Nanobody variants against a YqcC-like domain

The nanobody covers a largely hydrophobic helical surface, with flanking loops and prominent arginines, on a YqcC-like domain-containing protein from Halothiobacillus. All structures and binding changes described here come from computation, and none has been measured.

Target sequence: MSLKAPAPSDLFTLLDEIAYTLREIGLNTERPSDAALASTAPFCFDTLEFHAWLEWVFLPRMQQTIEHERNLAAPCSIAPLAEYQFATYAEPTHHLLALLTELDTQINAYFDFPAENQI

Starting nanobody: QVQLQESGGGLVQPGGSLRLSCAASGFTVGSYDMSWVRQAPGEGREWVSDIDHLLDMIFYADSVKGRFTIARDNVKNTLYLLMDSLKSDDTAVYYCARKTPGSYGDIEKFDHWGQGTQVTVSS

Co-folded model of the target and the binder:
């Protein structure tokens, strides 16, 4: 029973919910400068706050990847990084973390990565 | 000065293998999103594979999945495309390309291209 992958529209809906949730909890931002977006550091840690990186880098890239039907070679694992980064935020990030956890699950099912230890 | 130089192309029989190299200068290949793109005679460019610098995510086109492997050697500052089980449909000029920094919403925007290397699979 490995054929119940989400549709692209399910993934786009989830990406939109993440963006909406960032706005609802006050973590949306103005577009960063071109220089900040051009950072070569992992998740732009030298120029962007993590929530800005999610909004302006991660989400747009994932949407483009799905739209262009590109095949991911290894599982997506954004939720552990987000949990670590949001630990110091004052904002109520629990729902955002739940959405990012669901995103990992849905992305990995979409690209047909096997689920581990299904209980 | 940013430069990309492909090599390793040639004539190969169906079922054969090739390794393409893309030597980079003027930038660190591991700090940028890099792609392989090919162009067959009389056709438009076809994206083949990406390796990104964010989470080291790797992507392949359906036409090459399971046969091609993208790799990066940061010590030699070189991008590779390992091609196995080659077919006549793989005949093309193969280009190494660097994605424009900060263009995350435009997955097909490139700021530098190599000259290309010819791969010919004779049947």
């Amino acid at each position: 029973m490995s054929l119940k992958a989400p549709a692209p529209s399910d993934l786009f809906t989830l990406l939109d919910e993440i963006a909406y949730t960032l706005r609802e909890i006050g973590l949306n931002t103005e577009r960063p400068s071109d220089a900040a977006l051009a950072s070569t550091a992992p998740f732009c840690f030298d120029t962007l706050e993590f929530h800005a990186w999610l909004e302006w880098v991660f989400l747009p890239r994932m949407q483009q990847t799905i739209e262009h039907e590109r095949n991911l070679a290894a599982p997506c694992s954004i939720a552990p990084l987000a949990e670590y980064q949001f630990a110091t935020y004052a904002e109520p990030t629990h729902h955002l973390l739940a959405l990012l956890t669901e995103l990992d699950t849905q992305i990995n099912a979409y690209f047909d990565f096997p689920a581990e230890n299904q209980i | 000065q940013v430069q990309l130089q492909e090599s390793g192309g040639g004539l190969v029989q169906p079922g054969g293998s090739l390794r393409l190299s893309c030597a980079a200068s003027g930038f660190t290949v591991g700090s940028y999103d890099m792609s392989w793109v090919r162009q067959a005679p009389g056709e438009g460019r076809e994206w083949v594979s990406d390796i990104d610098h964010l989470l080291d995510m790797i992507f392949y086109a359906d036409s090459v999945k399971g046969r091609f492997t993208i790799a990066r050697d940061n010590v030699k500052n070189t991008l590779y495309l390992l091609m196995d089980s080659l077919k006549s449909d793989d005949t093309a000029v193969y280009y190494c390309a660097r994605k424009t920094p900060g263009s995350y919403g435009d997955i097909e925007k490139f700021d530098h291209w190599g000259q290309g290397t010819q791969v010919t699979v004779s049947s």

Numbering is sequential along each chain and follows no antibody scheme. All mutations are in the binder. Each variant is built on and compared with the working design, the best one up to that point.

The first variant has arginine in place of His53 and phenylalanine in place of Leu54, CDR2 residues that rest on target Thr40 and Val57, respectively. The pair is predicted to improve binding and enters the working design. Arg53 hydrogen-bonds to the target backbone at Ser39 and Ala41, while Phe54 spreads over target Phe43, Trp53, Val57, Phe58 and Arg61. Binder Leu55 also reaches target Phe43. Either the polar anchoring or the broader packing could account for the gain.

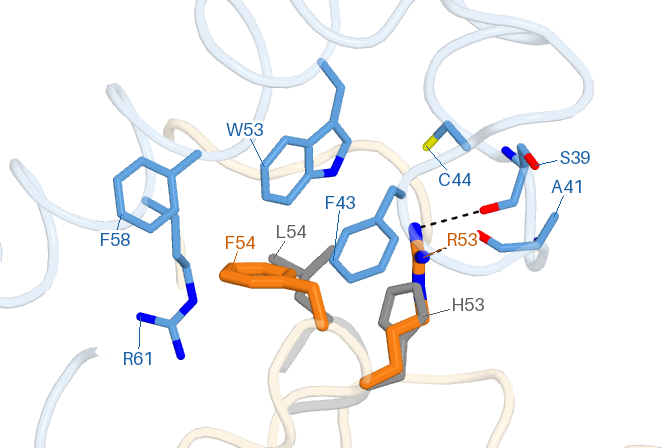
Arginine in place of His53 and phenylalanine in place of Leu54, with old side chains gray, new ones orange, and target residues including Ser39, Ala41, Trp53 and Phe58 blue. Only one of the repeated predictions is pictured each time, with dashes for its possible hydrogen bonds; the discussion ignores those that don't recur across predictions.

Next come glycine in place of Arg53, which bonds to that target loop, and leucine in place of Ile58, a CDR2 residue that lies against target Ala73 and pairs with its backbone. Binding is predicted to be greatly impaired. No reliable bound arrangement emerges, so contacts cannot explain the result, although glycine has no side chain to supply arginine's hydrogen bonds.

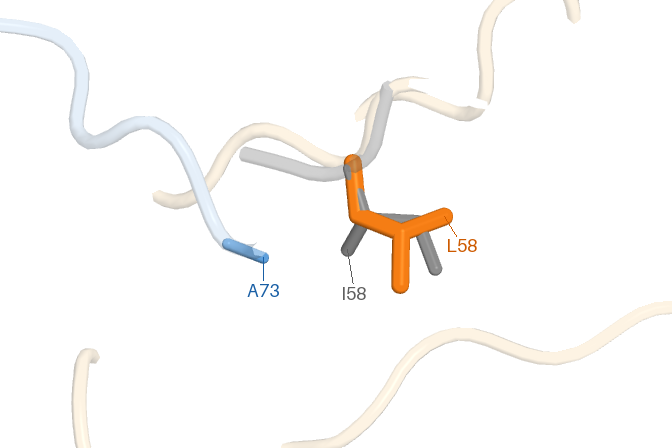
Leucine in place of Ile58, beside target Ala73.

Another variant puts leucine in place of the loop-bonding Arg53 and isoleucine in place of Met57, a CDR2 residue touching target Leu72. This is predicted to impair binding severely, and the binder's placement is uncertain. Leucine's side chain cannot donate hydrogen bonds, and isoleucine is less pliable than methionine, so either may contribute.

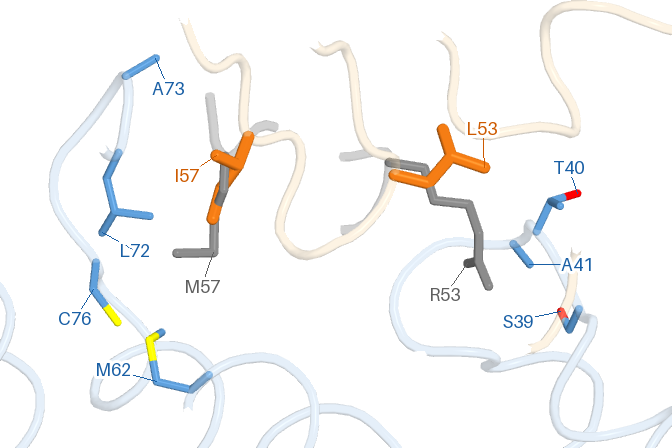
Leucine in place of Arg53 and isoleucine in place of Met57, with target Ser39, Ala41, Met62 and Leu72.

Asparagine in place of Phe54, which covers the hydrophobic patch around target Val57, is paired with tyrosine in place of Phe110, a CDR3 residue with no lasting target contact. Together they are predicted to improve binding, and both are kept. Asn54 still touches target Phe43 and Trp53 and adds a hydrogen bond to the Phe43 backbone, while Tyr110 forms no persistent contact. The new bond or reduced bulk may help, but an indirect effect of Tyr110 cannot be excluded.

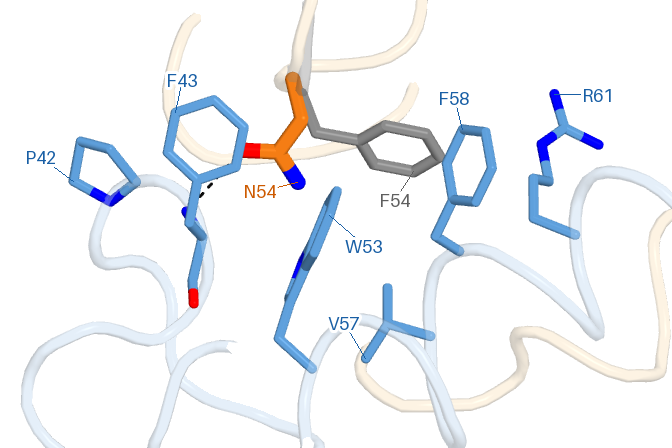
Asparagine in place of Phe54, among target Phe43, Trp53, Val57, Phe58 and Arg61.

A single mutation then puts isoleucine in place of Asn54, the residue against target Phe43 and Trp53. It is predicted to improve binding and joins the working design. Ile54 meets target Trp53, Val57, Phe58 and Arg61, suggesting that a compact, branched hydrocarbon suits this patch. Nearby, binder Asp33 gains a salt bridge to target Arg61 as binder Asp50 loses one, and binder Leu55 settles against target Ile78.

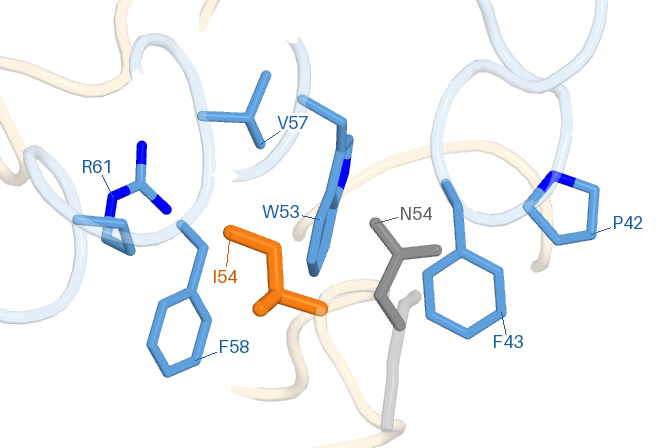
Isoleucine in place of Asn54, among target Phe43, Trp53, Val57, Phe58 and Arg61.

In CDR3, glutamine in place of Lys99 accompanies valine in place of Gly102. The lysine sits near the like charges of target Arg61 and Arg70, and the glycine only grazes target Arg31, Leu37 and Ala38. The prediction is strongly impaired binding, with no dependable model of the complex. Any relief of charge repulsion may be outweighed by crowding from valine or a change in loop shape.

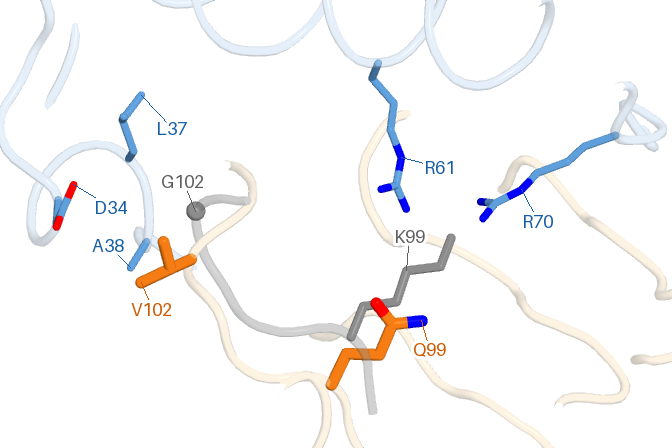
Glutamine in place of Lys99 and valine in place of Gly102, with target Leu37, Ala38, Arg61 and Arg70.

Farther along CDR3, a variant has leucine in place of Asp106 and valine in place of Ile107. The aspartate merely brushes target Gln64, whereas the isoleucine lies against target Arg61, Gln64, His68 and Arg70 and bonds to Gln64 through its backbone. These mutations are predicted to impair binding sharply. The bound geometry is unresolved, so the effect of shortening a well-packed side chain cannot be separated from that of removing a charge.

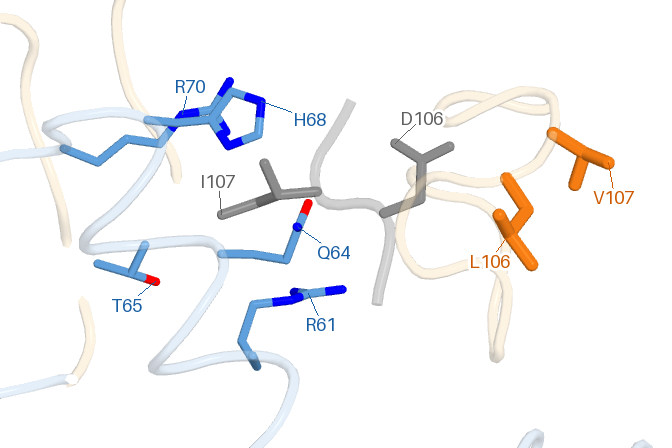
Leucine in place of Asp106 and valine in place of Ile107, overlaid on the working design's pose near target Arg61, Gln64, His68 and Arg70.

Tryptophan in place of Arg53 is combined with phenylalanine in place of Tyr104. The arginine holds the target loop from Ser39 to Ala41. The CDR3 tyrosine hydrogen-bonds to the backbone of target Leu37, leans on target Leu37, Val57 and Arg61, and bonds to Arg61 through its own backbone. Predicted binding is heavily impaired, and no trustworthy pose results. Losing both the guanidinium and the hydroxyl may loosen the hold on the target's backbone.

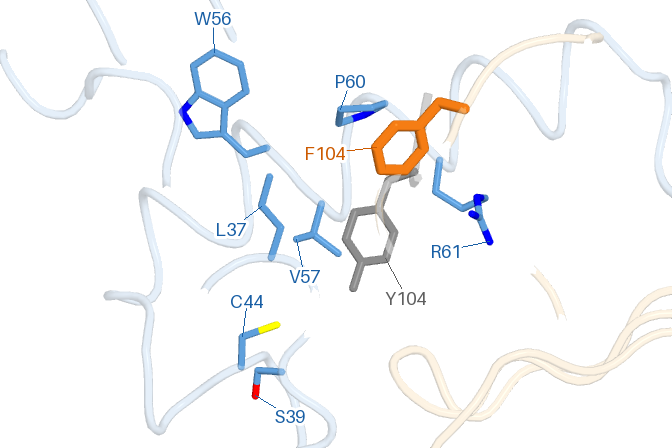
Phenylalanine in place of Tyr104, overlaid on the working design's pose near target Leu37, Trp56, Val57 and Arg61.

A related variant has valine in place of Arg53, again with phenylalanine in place of Tyr104, altering the same partners of the target stretch from Leu37 to Ala41. It too is predicted to impair binding greatly and yields no clear complex. Every replacement of Arg53 fares poorly, which suggests that its reach and hydrogen bonds matter, though each comes with a second mutation.

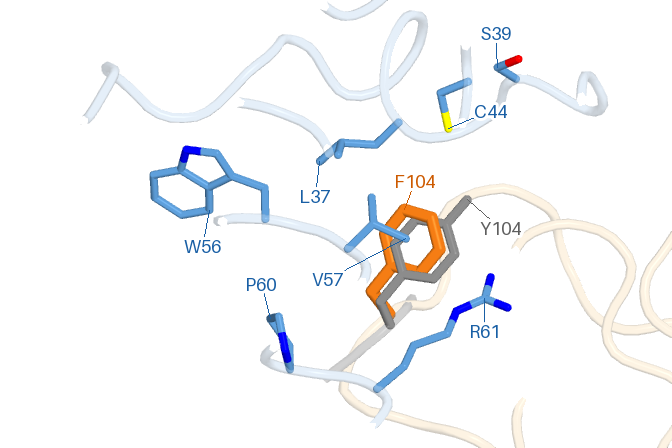
Phenylalanine in place of Tyr104, with target Leu37, Trp56, Val57 and Arg61.

Tyrosine in place of Ile54 changes only the residue seated on target Trp53, Val57, Phe58 and Arg61. A large impairment of binding is predicted. Tyr54 retains just target Trp53, and binder Ser31 loses touch with target Thr40. The long, hydroxyl-tipped ring probably cannot settle into the patch as isoleucine does.

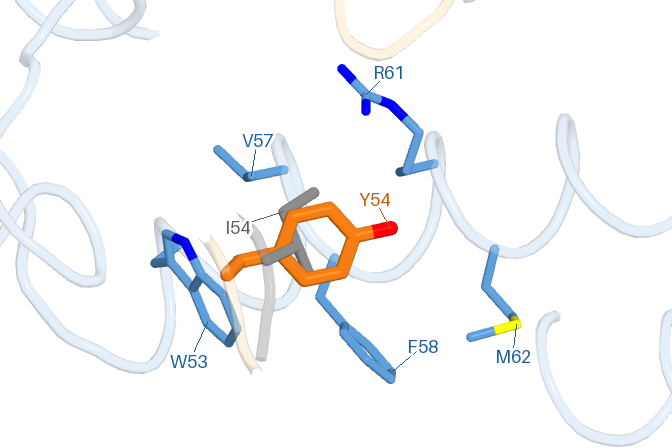
Tyrosine in place of Ile54, among target Trp53, Val57, Phe58 and Arg61.

The next variant has alanine in place of Ile58, the partner of target Ala73, and glycine in place of Pro101, a CDR3 residue resting on target Ala38. It is predicted to impair binding severely, leaving the interface undefined. Both mutations remove packing surface, and glycine may also slacken CDR3, but their shares are unknown.

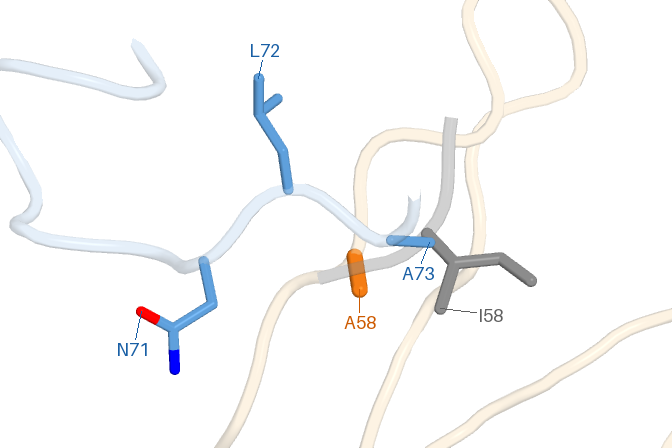
Alanine in place of Ile58, beside target Asn71, Leu72 and Ala73.

Leucine in place of Asp106, which only skims target Gln64, now appears alone. This is enough for a prediction of greatly impaired binding, again without a reliable pose. So faint a contact does not explain the result. The aspartate may support the shape of CDR3 or complement the positive charge of the site.

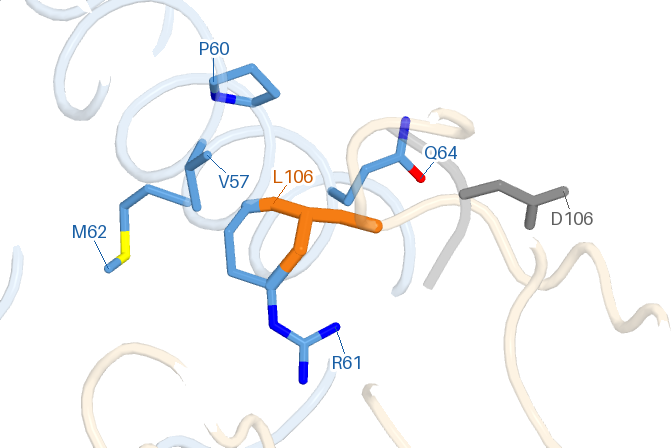
Leucine in place of Asp106, near target Pro60, Arg61 and Gln64.

Methionine in place of Tyr104 exchanges the residue that bonds to target Leu37 and covers target Val57 and Arg61. The mutation is predicted to impair binding strongly. Met104 touches target Leu37 and Trp56 but makes none of the tyrosine's hydrogen bonds, and binder Glu108 parts from target His68. Hydrophobic character alone seems insufficient here.

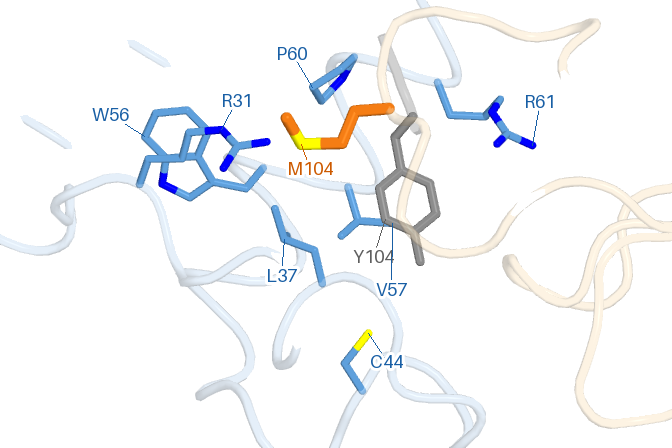
Methionine in place of Tyr104, with target Leu37, Trp56, Val57 and Arg61.

At the neighboring position, asparagine goes in place of Gly105, whose backbone hydrogen-bonds to target Gln64. Binding is predicted to improve, and the working design takes the mutation. That bond persists, binder Tyr104 gains a backbone-to-backbone bond with target Arg61, and binder Ile107 reaches target Thr65. Since the new contacts belong to its neighbors, asparagine may act by steadying the loop against the helix.

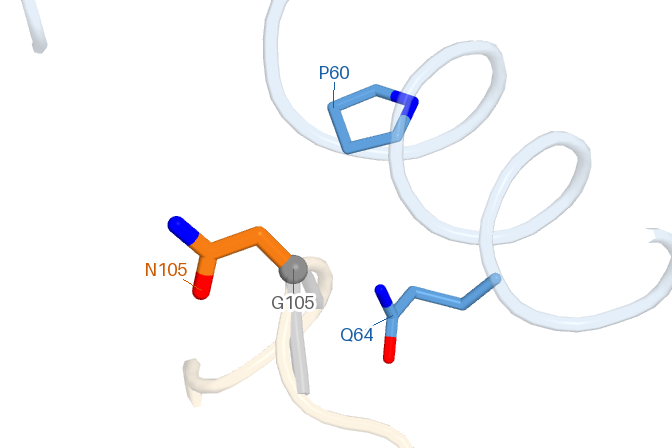
Asparagine in place of Gly105, beside target Pro60 and Gln64.

Valine in place of Tyr32, a CDR1 residue against target Thr40, comes with arginine in place of Glu108, a CDR3 residue against target His68. The pair is predicted to impair binding. Val32 has no stable target contact, while Arg108 still meets His68, and the contacts just gained by binder Tyr104 and Ile107 disappear. Lost CDR1 packing or added positive charge near target Arg70 could be responsible.

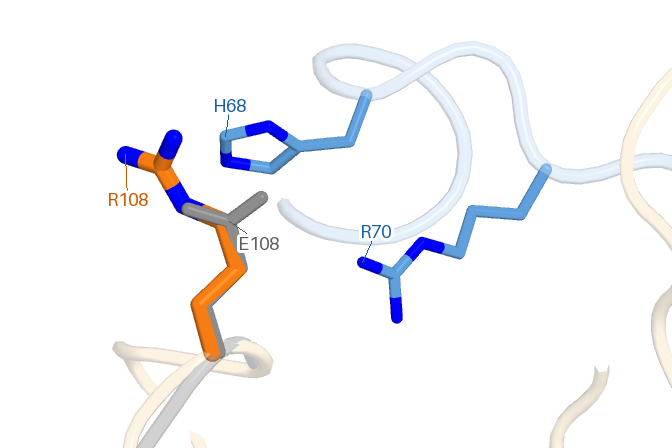
Arginine in place of Glu108, near target His68 and Arg70.

The best design overall has arginine in place of His53, isoleucine in place of Leu54, asparagine in place of Gly105 and tyrosine in place of Phe110. Together these are predicted to improve binding greatly over the start, and the interface is modelled with confidence.

Final nanobody: QVQLQESGGGLVQPGGSLRLSCAASGFTVGSYDMSWVRQAPGEGREWVSDIDRILDMIFYADSVKGRFTIARDNVKNTLYLLMDSLKSDDTAVYYCARKTPGSYNDIEKYDHWGQGTQVTVSS

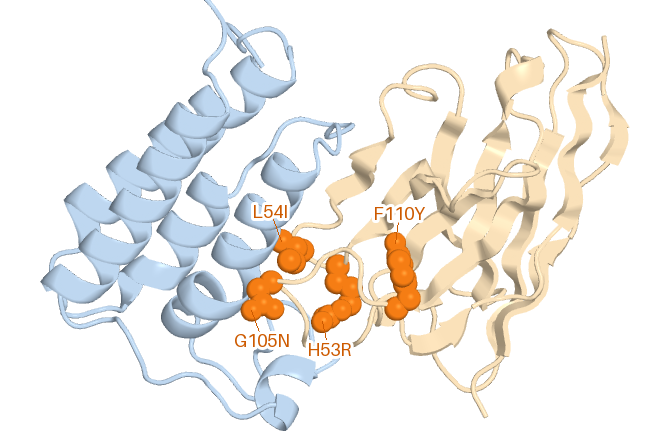
The whole final complex, with the target pale blue, the binder pale orange and side chains that differ from the start as orange spheres.

For this target, the predictions favor a binder that grips exposed backbone around a snugly covered hydrophobic patch. In CDR2, that means a long hydrogen-bond donor such as arginine at 53 and a compact aliphatic residue, isoleucine, at 54. Binder Met57 through Tyr60 supply hydrophobic packing and backbone pairing along the target loop from Arg70 to Ala73. In CDR3, the favored residues are tyrosine at 104 for its ring and hydroxyl, asparagine at 105, aspartate at 106 and a well-packed isoleucine at 107. Binder Asp33, Asp50 and Asp52, though never varied, balance target Arg61 and Arg70 in the model.

The predictions argue most directly against tyrosine at binder position 54, methionine at 104 and leucine at 106. On the weaker evidence of paired mutations, they also discourage giving up Arg53, trimming the packing residues at 32, 58 and 101, adding bulk at 102 and reversing the charge at 108.